Shaping a nanobody to the surface of HPr

The nanobody in this design covers a largely helical patch of the phosphocarrier protein HPr from Bacillota, where exposed nonpolar side chains lie beside polar and charged groups on neighboring loops and strands.

Target sequence: MKSRTYTIQNSIGLHARPAALFVKQATEFDAKIKVLKDSKEADAKSIISIMALGAKKGTDIMITADGPDDEKAIDALIKLLDSFTD

Starting nanobody: QVQLVESGGGLVQAGGSLRLSCAASGNISGRYLVGWYRQTPGSQRELVATIFFDPNGRAGNTNYVDSVKGRFTISGDNAKNTVYLQMSSLKPEDTAVYYCNLLKEGPKPTDVDEYWGQGTQVTVSS

In silico complex, binder last:
Amino acid sequence: MKSRTYTIQNSIGLHARPAALFVKQATEFDAKIKVLKDSKEADAKSIISIMALGAKKGTDIMITADGPDDEKAIDALIKLLDSFTD
Amino acid sequence: QVQLVESGGGLVQAGGSLRLSCAASGNISGRYLVGWYRQTPGSQRELVATIFFDPNGRAGNTNYVDSVKGRFTISGDNAKNTVYLQMSSLKPEDTAVYYCNLLKEGPKPTDVDEYWGQGTQVTVSS
């Protein structure tokens, strides 16, 4: 099990298209992936769950991955989050 | 498939309160997110508040835009498939058409179906 914190940088956060892209990439990994914000938790493989988190610019999140590809999953998702700059 | 009917809008004086209702009908299964949006003429629809429902229909995470925190409360009634927006301490800048939005999880967790209601006018006079 691996985890990593990240501060949301893009203006709209994990909503709409960024959320869909994030979830699409998460589904390519076997690990169970969750995103935590404060005391709230979201299934990274569900667009509805991710959008419900309400993560916006400046929000600190933690990505956890539990499975055989946990580190690769986290690395890929962090790289994707970095690409959402605008 | 899913139909949304808003109600509860109207004219109210500044400082007053209104409760909006969004009644959902049709096939709602899986995770879903209900939101209230508002729009003034010439502007894009603005998110106001959201409420999450798990596959068992239990209400979960709620979120609000900063301008309504502490004044508006979103809540759900699982038994009636109805979501409410309780609006208190209303201001003239809250004047808008309020729309209910429902995002429904499809057959895969990556699938999303989107539904909108017809809107209900809220007018806050000074």
């Amino acid at each position: 099990m691996k985890s990593r914190t990240y501060t949301i940088q893009n203006s709209i956060g994990l909503h709409a298209r960024p959320a869909a892209l994030f979830v699409k990439q998460a589904t390519e990994f076997d690990a169970k992936i969750k995103v935590l914000k404060d005391s709230k938790e979201a299934d990274a493989k569900s667009i509805i769950s991710i959008m419900a988190l309400g993560a916006k610019k400046g929000t600190d999140i933690m990505i956890t991955a539990d499975g055989p590809d946990d580190e690769k999953a986290i690395d890929a998702l962090i790289k994707l989050l970095d690409s959402f700059t605008d | 498939q899913v139909q949304l009917v808003e109600s509860g809008g109207g004219l109210v004086q500044a400082g007053g309160s209104l409760r909006l209702s969004c009644a959902a009908s049709g096939n709602i299964s899986g995770r879903y997110l209900v939101g209230w949006y508002r729009q003034t003429p010439g502007s894009q629809r603005e998110l106001v508040a959201t409420i999450f429902f798990d596959p068992n229909g239990r209400a979960g995470n709620t979120n609000y835009v900063d301008s309504v925190k502490g004044r508006f409360t979103i809540s759900g009634d699982n038994a009636k498939n109805t979501v409410y927006l309780q609006m208190s301490s209303l201001k003239p800048e809250d004047t808008a058409v309020y729309y209910c939005n429902l995002l429904k999880e499809g057959p895969k967790p990556t699938d999303v179906d989107e539904y909108w209601g017809q809107g209900t006018q809220v007018t806050v006079s000074s």

All structures and binding outcomes here are computed, and none has been checked by experiment. Numbering is sequential along each chain rather than by an antibody scheme. Target residues are labelled HPr; all others belong to the nanobody, whose binding loops are CDR1, CDR2 and CDR3. Each variant is made from the running best and compared with it.

1. Problem: What does Y32R+D111E do to the starting design? Solution: The variant is favored by the calculation and becomes the running best. Position 32 in CDR1 only grazes HPr I48 as either tyrosine or arginine, and neither acid at CDR3 position 111 makes a lasting contact. The contacts do not explain the gain.

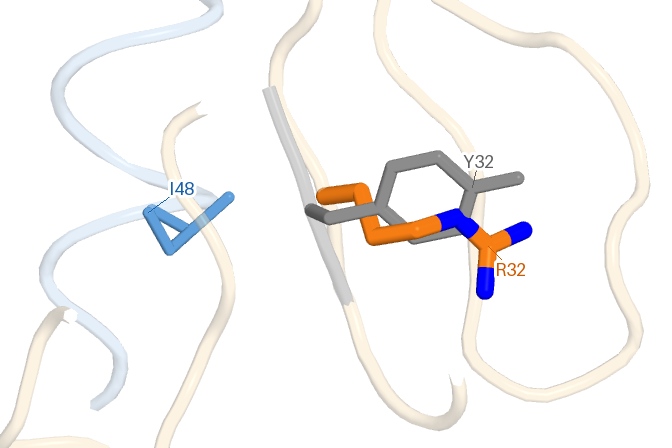
Y32R near HPr I48, with the old side chain in gray, the new one in orange and the target in blue. In every panel, a dashed line is a polar contact in that particular model; some don't hold up in repeat predictions, and the text doesn't count them.

2. Problem: How does R32Y+E105N+V112E fare? Solution: It is a far poorer predicted binder, with no reliable placement on HPr. In the running best, E105 of CDR3 hydrogen-bonds to HPr S46, while V112 rests against HPr I47 and I48. A charge beside those isoleucines may be costly, though its effect cannot be separated from the other mutations.

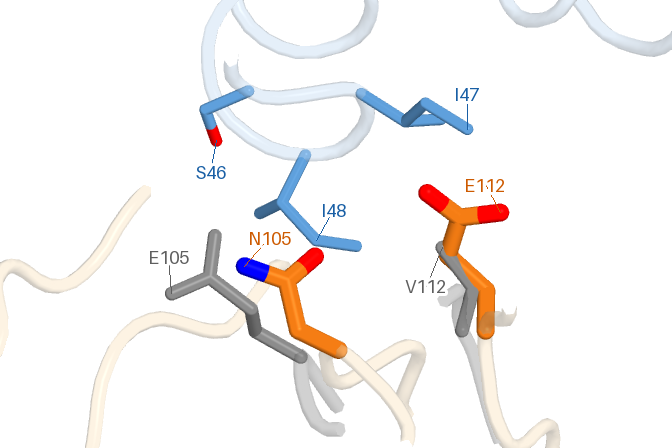
V112E and E105N overlaid on the earlier design's pose, with HPr S46, I47 and I48.

3. Problem: What follows from L33E+K104F+E105M? Solution: The calculation strongly disfavors it and leaves its binding position uncertain. L33 in CDR1, which lay against HPr M51 and A52, becomes an acid, and methionine cannot replace the hydrogen bond from E105 to HPr S46. Either could hurt, as could the new ring at 104, where lysine only brushed HPr I48.

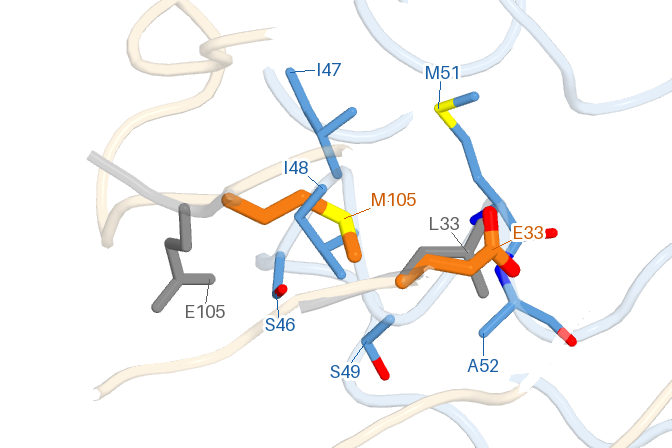
L33E and E105M overlaid on the earlier design's pose, with HPr S46, I48, M51 and A52.

4. Problem: What happens with R31Y+R32L in CDR1? Solution: The pair is predicted to destabilize the complex. Y31 still lies against HPr S46 and I48, but the salt bridge to HPr D43 becomes a hydrogen bond, while L32 stays peripheral. Elsewhere, some contacts form, but L103 leaves HPr M51 and N63 loses its hydrogen bond to HPr K37, so the cost may be spread out.

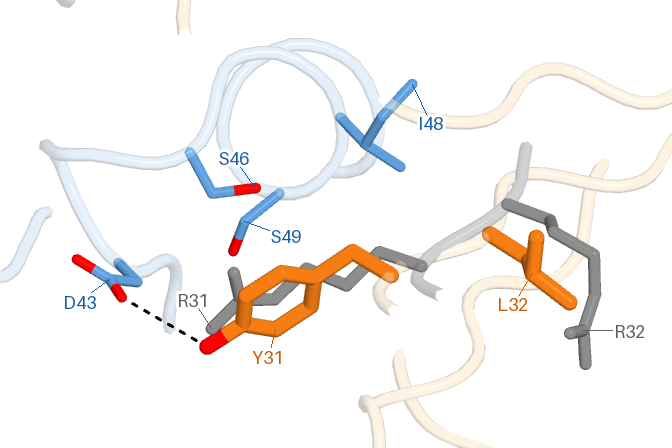
R31Y and R32L beside HPr D43, S46, I48 and S49.

5. Problem: How does R31K+E105S compare? Solution: It is a poorer predicted binder. K31 keeps the positive charge but loses the salt bridge to HPr D43, and the shorter S105 gives up the hydrogen bond to HPr S46. T110 gains contact with HPr V23 and K24 while P109 loses its backbone hydrogen bond with HPr I47, suggesting an unhelpful shift of CDR3.

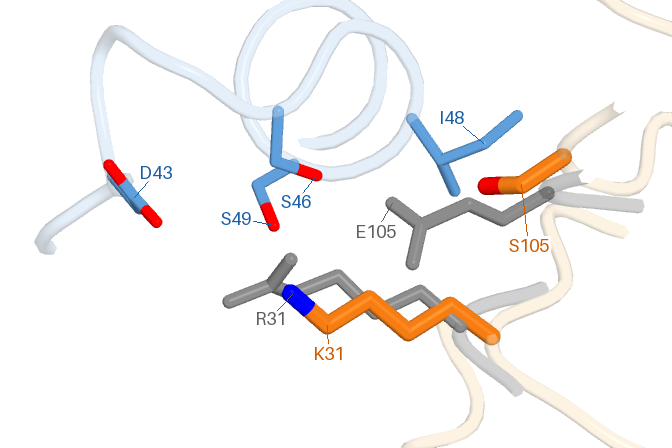
R31K and E105S near HPr D43, S46, I48 and S49.

6. Problem: What is the effect of R31E+T110W? Solution: It is predicted to stabilize the complex, and both mutations are carried forward. Where threonine only skimmed the target, W110 lies across HPr A20, V23, K24 and T27. E31 gives up the salt bridge to HPr D43 but hydrogen-bonds to HPr S46, as E105 ceases to. Covering a helix face with the broad indole ring plausibly helps, although neither mutation is tested alone.

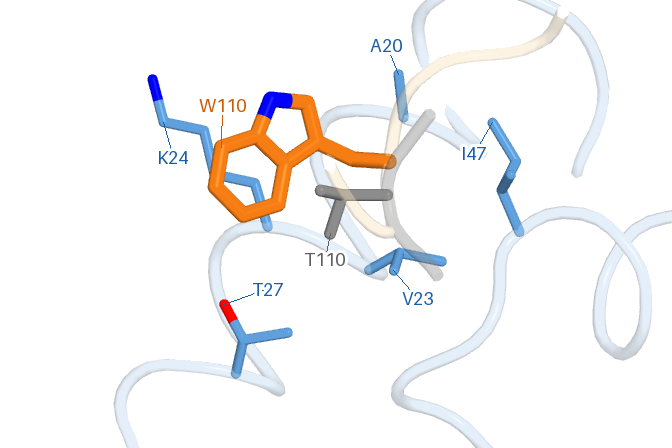
T110W with HPr A20, V23, K24, T27 and I47.

7. Problem: Where does F52N+W110Q lead? Solution: This variant is strongly disfavored by the calculation. F52 in CDR2 covered HPr I48, S49 and A52, whereas asparagine reaches only the last of these, and Q110 loses HPr T27. Exchanging both rings for smaller amides probably buries less nonpolar surface, and a salt bridge gained between D66 and HPr K56 does not compensate.

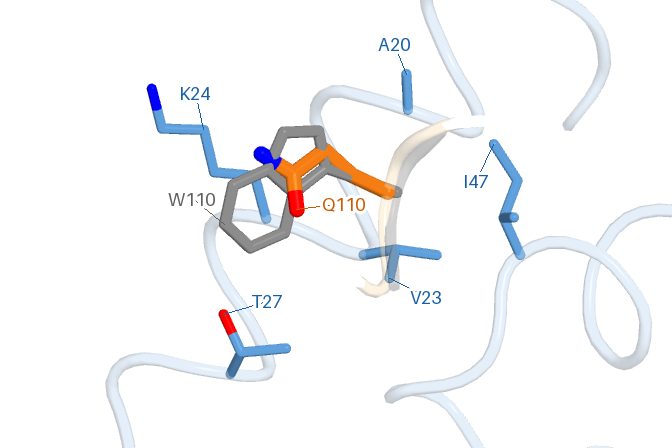
W110Q beside HPr A20, V23, K24, T27 and I47.

8. Problem: What comes of L33F+F52E? Solution: The result is a much poorer predicted binder whose orientation cannot be trusted. L33 and F52 both met HPr A52, with HPr M51 and I48 alongside. A bulkier ring at 33 may crowd this patch, and a carboxylate at 52 would be costly to bury there.

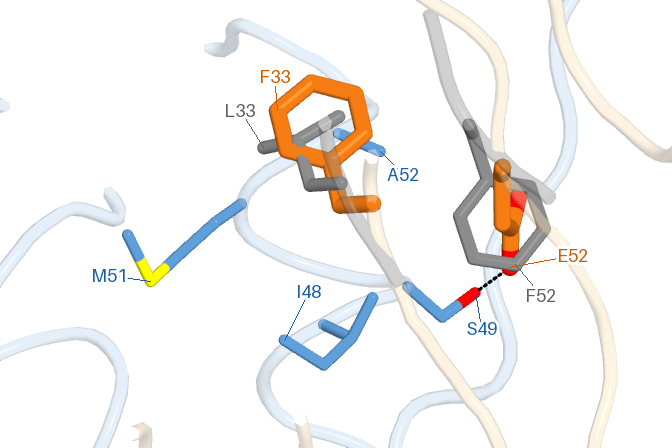
L33F and F52E with HPr I48, S49, M51 and A52.

9. Problem: How does K104R+P109Y+W110Y in CDR3 perform? Solution: It is predicted to destabilize the complex greatly. Y109 gains a hydrogen bond to HPr T27 but loses the backbone bond with HPr I47, and Y110 covers only HPr A20 and K24. Position 104 remains at the fringe. The loop seems less well seated despite its new hydrogen bond.

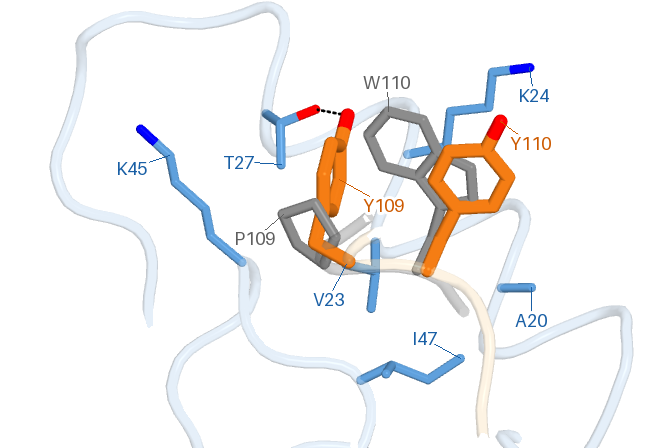
P109Y and W110Y near HPr A20, V23, K24, T27 and I47.

10. Problem: What does R32V+P109A change? Solution: Predicted binding is about the same, and the running best stays. V32, like arginine, only grazes HPr I48. A109 loses proline's contact with HPr T27 but retains the backbone hydrogen bond with HPr I47, which suggests that the main chain matters more here than the ring.

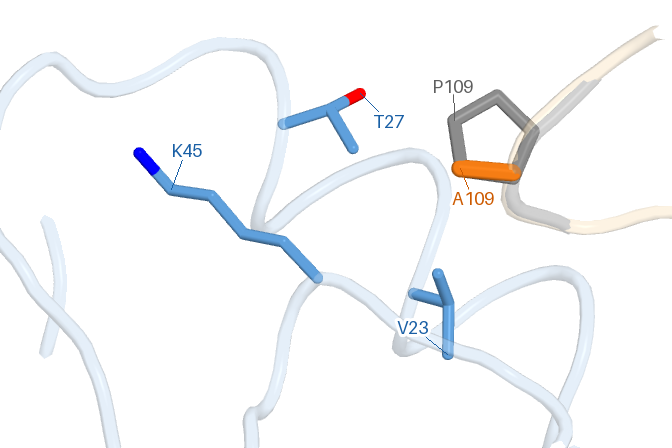
P109A beside HPr V23, T27 and K45.

11. Problem: How does E31T+E105L turn out? Solution: The calculation heavily disfavors it, finding no dependable arrangement of the complex. E31 had hydrogen-bonded to HPr S46 and leaned on HPr I48, which E105 only brushed. Threonine may be too short to keep that bond, but leucine at 105 could share the blame.

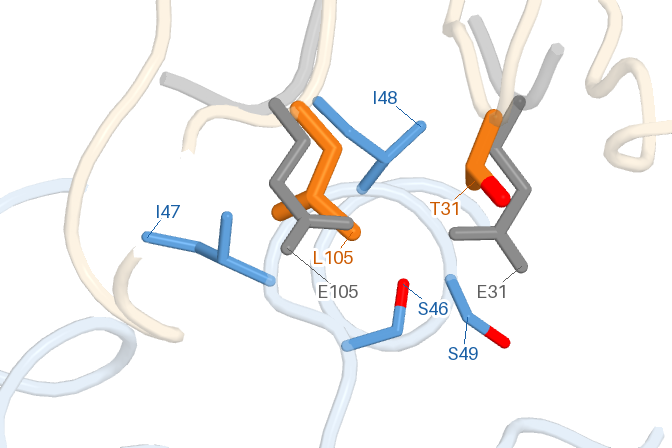
E31T and E105L overlaid on the earlier design's pose, with HPr S46, I47, I48 and S49.

12. Problem: What results from P55K+E105S+V112A? Solution: It is a better predicted binder and takes over as the running best. Position 55 in CDR2 has no persistent contact before or after, position 105 still skims HPr I48, and A112 touches HPr I47 more lightly than valine did. No new contact accounts for the improvement. E105S also appeared in the disfavored fifth variant, so the accompanying residues evidently matter.

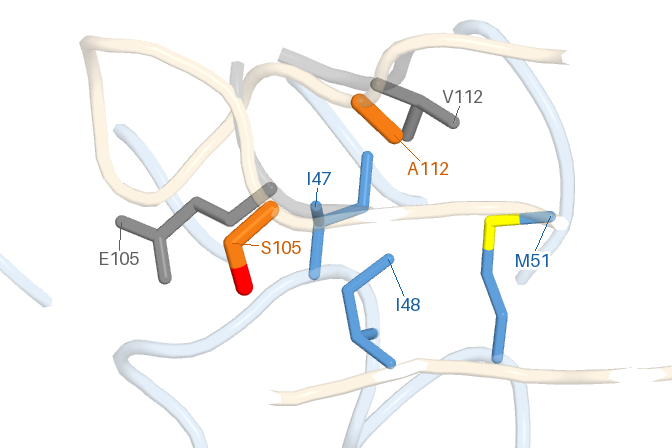
V112A and E105S near HPr I47, I48 and M51.

13. Problem: How does the complex respond to L33F+W110F? Solution: It is predicted to be severely destabilized, and no clear binding mode emerges. Phenylalanine offers less surface than tryptophan to HPr A20, V23, K24 and T27, yet is bulkier than leucine beside HPr M51 and A52. Both variants containing L33F fare badly, though neither isolates it.

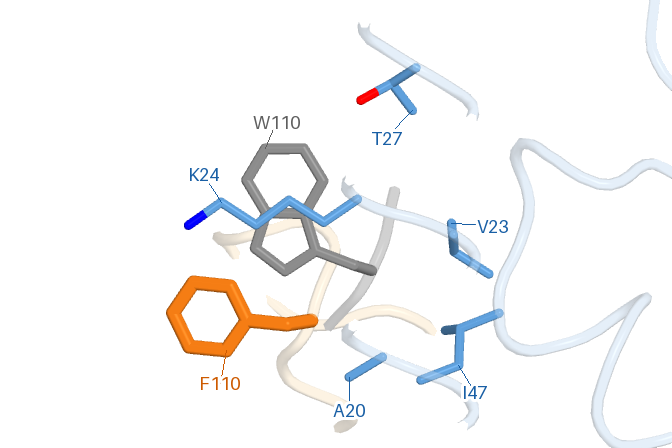
W110F overlaid on the earlier design's pose, with HPr A20, V23, K24 and T27.

14. Problem: What about F52A+K104L? Solution: The calculation shows no real preference, so the pair is not kept. Alanine surrenders the ring's contacts with HPr I48 and S49 and scarcely reaches HPr A52, while L104 stays marginal beside HPr I48. The ring is dispensable in this combination, for reasons the contacts do not reveal.

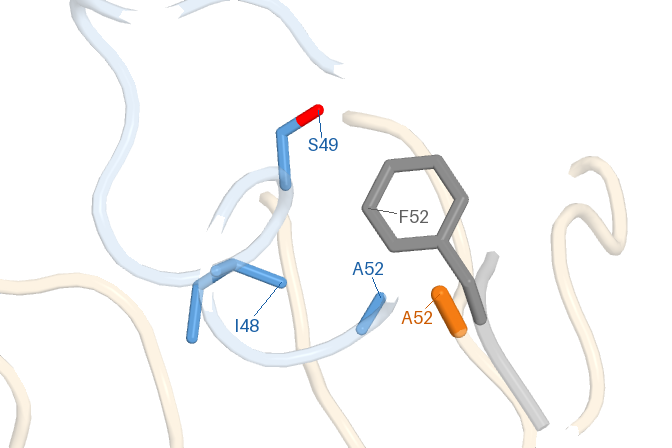
F52A with HPr I48, S49 and A52.

15. Problem: Where does K104E+P109N stand? Solution: It is disfavored by the calculation. N109 keeps the backbone bond with HPr I47 and adds hydrogen bonds to HPr T27 and the backbone of HPr K45, while E104 hardly meets the target. The new bonds may not repay the cost of stripping water from the amide, or the charge reversal at 104 may hurt.

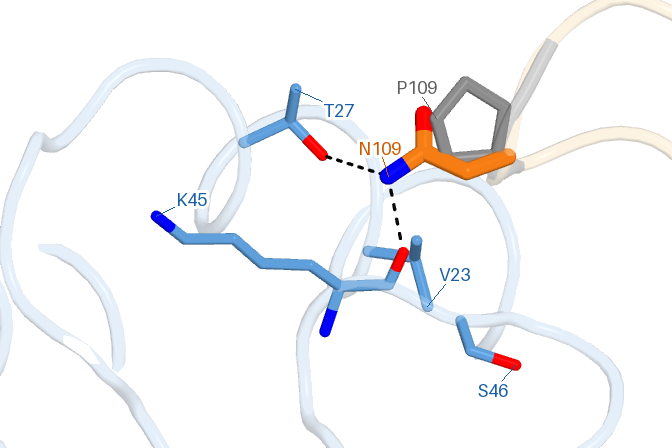
P109N near HPr V23, T27, K45 and S46.

16. Problem: What does L33P+L103A do? Solution: It yields a far poorer predicted binder with no settled position on the target. Both leucines, one from CDR1 and one from CDR3, rested on HPr M51. Shortening them together probably uncovers that methionine, and proline may also distort the local backbone.

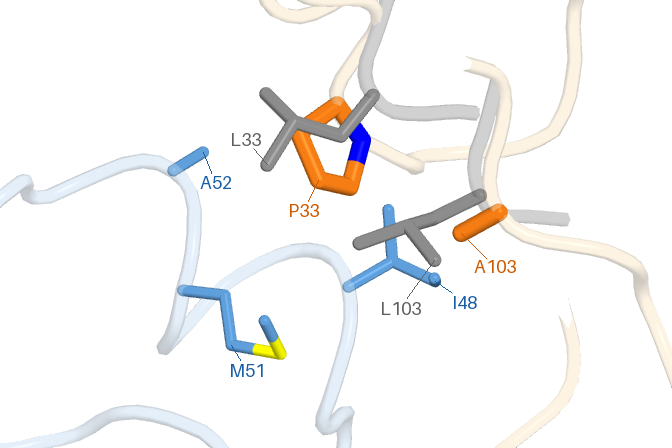
L33P and L103A overlaid on the earlier design's pose, with HPr I48, M51 and A52.

17. Problem: How does L103Q+S105N measure up? Solution: Predicted stability is essentially unchanged, and the running best is retained. Q103 only brushes HPr M51, where leucine made firm contact, and N105 lightly touches HPr S46, I47 and I48. Close packing from 103 appears optional, at least with L33 present.

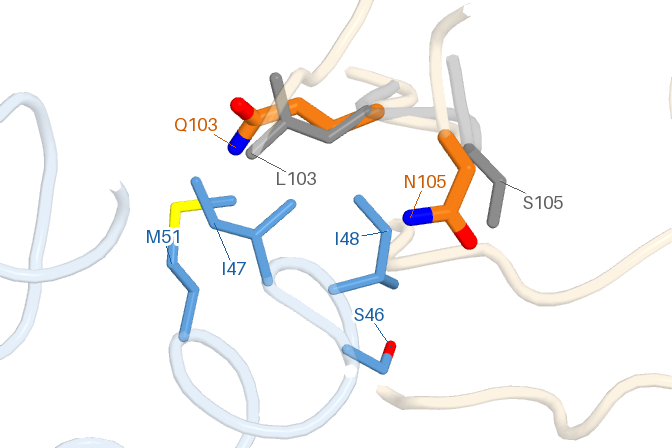
L103Q and S105N beside HPr S46, I47, I48 and M51.

18. Problem: What is the outcome of L33K+F52Y? Solution: It is a comparable predicted binder and is not adopted. K33 preserves the contacts with HPr M51 and A52, and Y52 those with HPr I48, S49 and A52. Lysine's flexible hydrocarbon stem can presumably stand in for leucine, while tyrosine supplies much the same ring as phenylalanine.

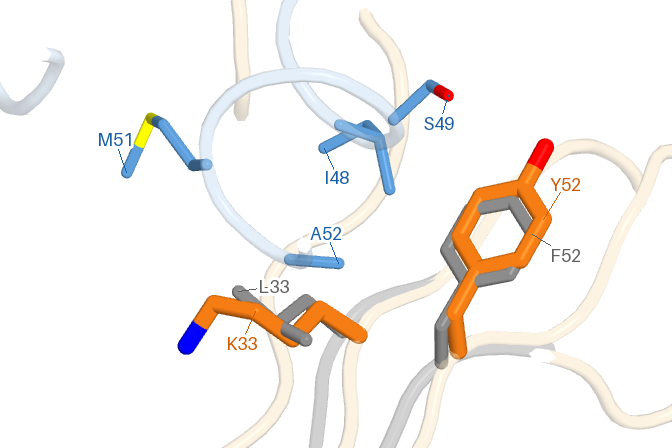
F52Y and L33K with HPr I48, S49, M51 and A52.

The best design overall is variant 12, which carries R31E+Y32R+P55K+E105S+T110W+D111E+V112A relative to the start. It is a far better predicted binder than the starting nanobody, and its interface is modeled with confidence.

Final nanobody: QVQLVESGGGLVQAGGSLRLSCAASGNISGERLVGWYRQTPGSQRELVATIFFDKNGRAGNTNYVDSVKGRFTISGDNAKNTVYLQMSSLKPEDTAVYYCNLLKSGPKPWEADEYWGQGTQVTVSS

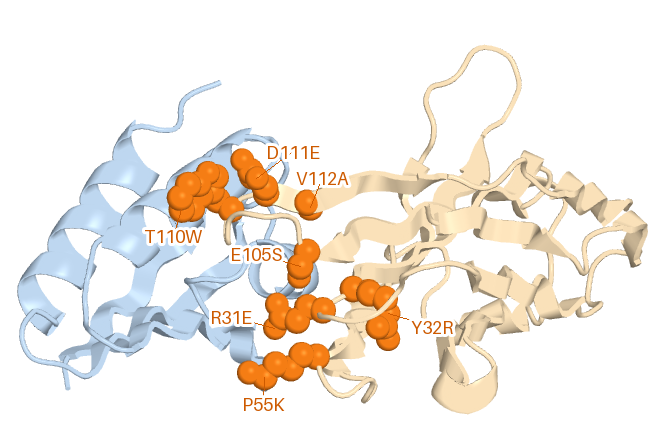
The whole final complex, with HPr in pale blue, the nanobody in pale orange and side chains that differ from the start as orange spheres.

For this target, the predictions favor covering two neighboring helical surfaces. On HPr A20, V23, K24 and T27, they favor a broad tryptophan at 110; variants with glutamine, tyrosine or phenylalanine there fare much worse, always alongside other mutations. Around HPr I48, M51 and A52, the nonpolar L33, F52 and L103 supply the cover. This patch allows some freedom: in particular combinations, it accepts lysine at 33, tyrosine or alanine at 52, and glutamine at 103.

Polar contacts frame this packing in the favored model. E31 hydrogen-bonds to HPr S46, and a compact proline or alanine at 109 keeps a backbone bond with HPr I47. The unmutated framework residues N61, T62 and N63 add hydrogen bonds to HPr K37, K40, E41, A52 and L53.

The predictions argue against combinations that put glutamate, phenylalanine or proline at 33, asparagine or glutamate at 52, or glutamate at 112, and against those that break the backbone bond at 109. They favor keeping this arrangement intact over simply adding hydrogen bonds.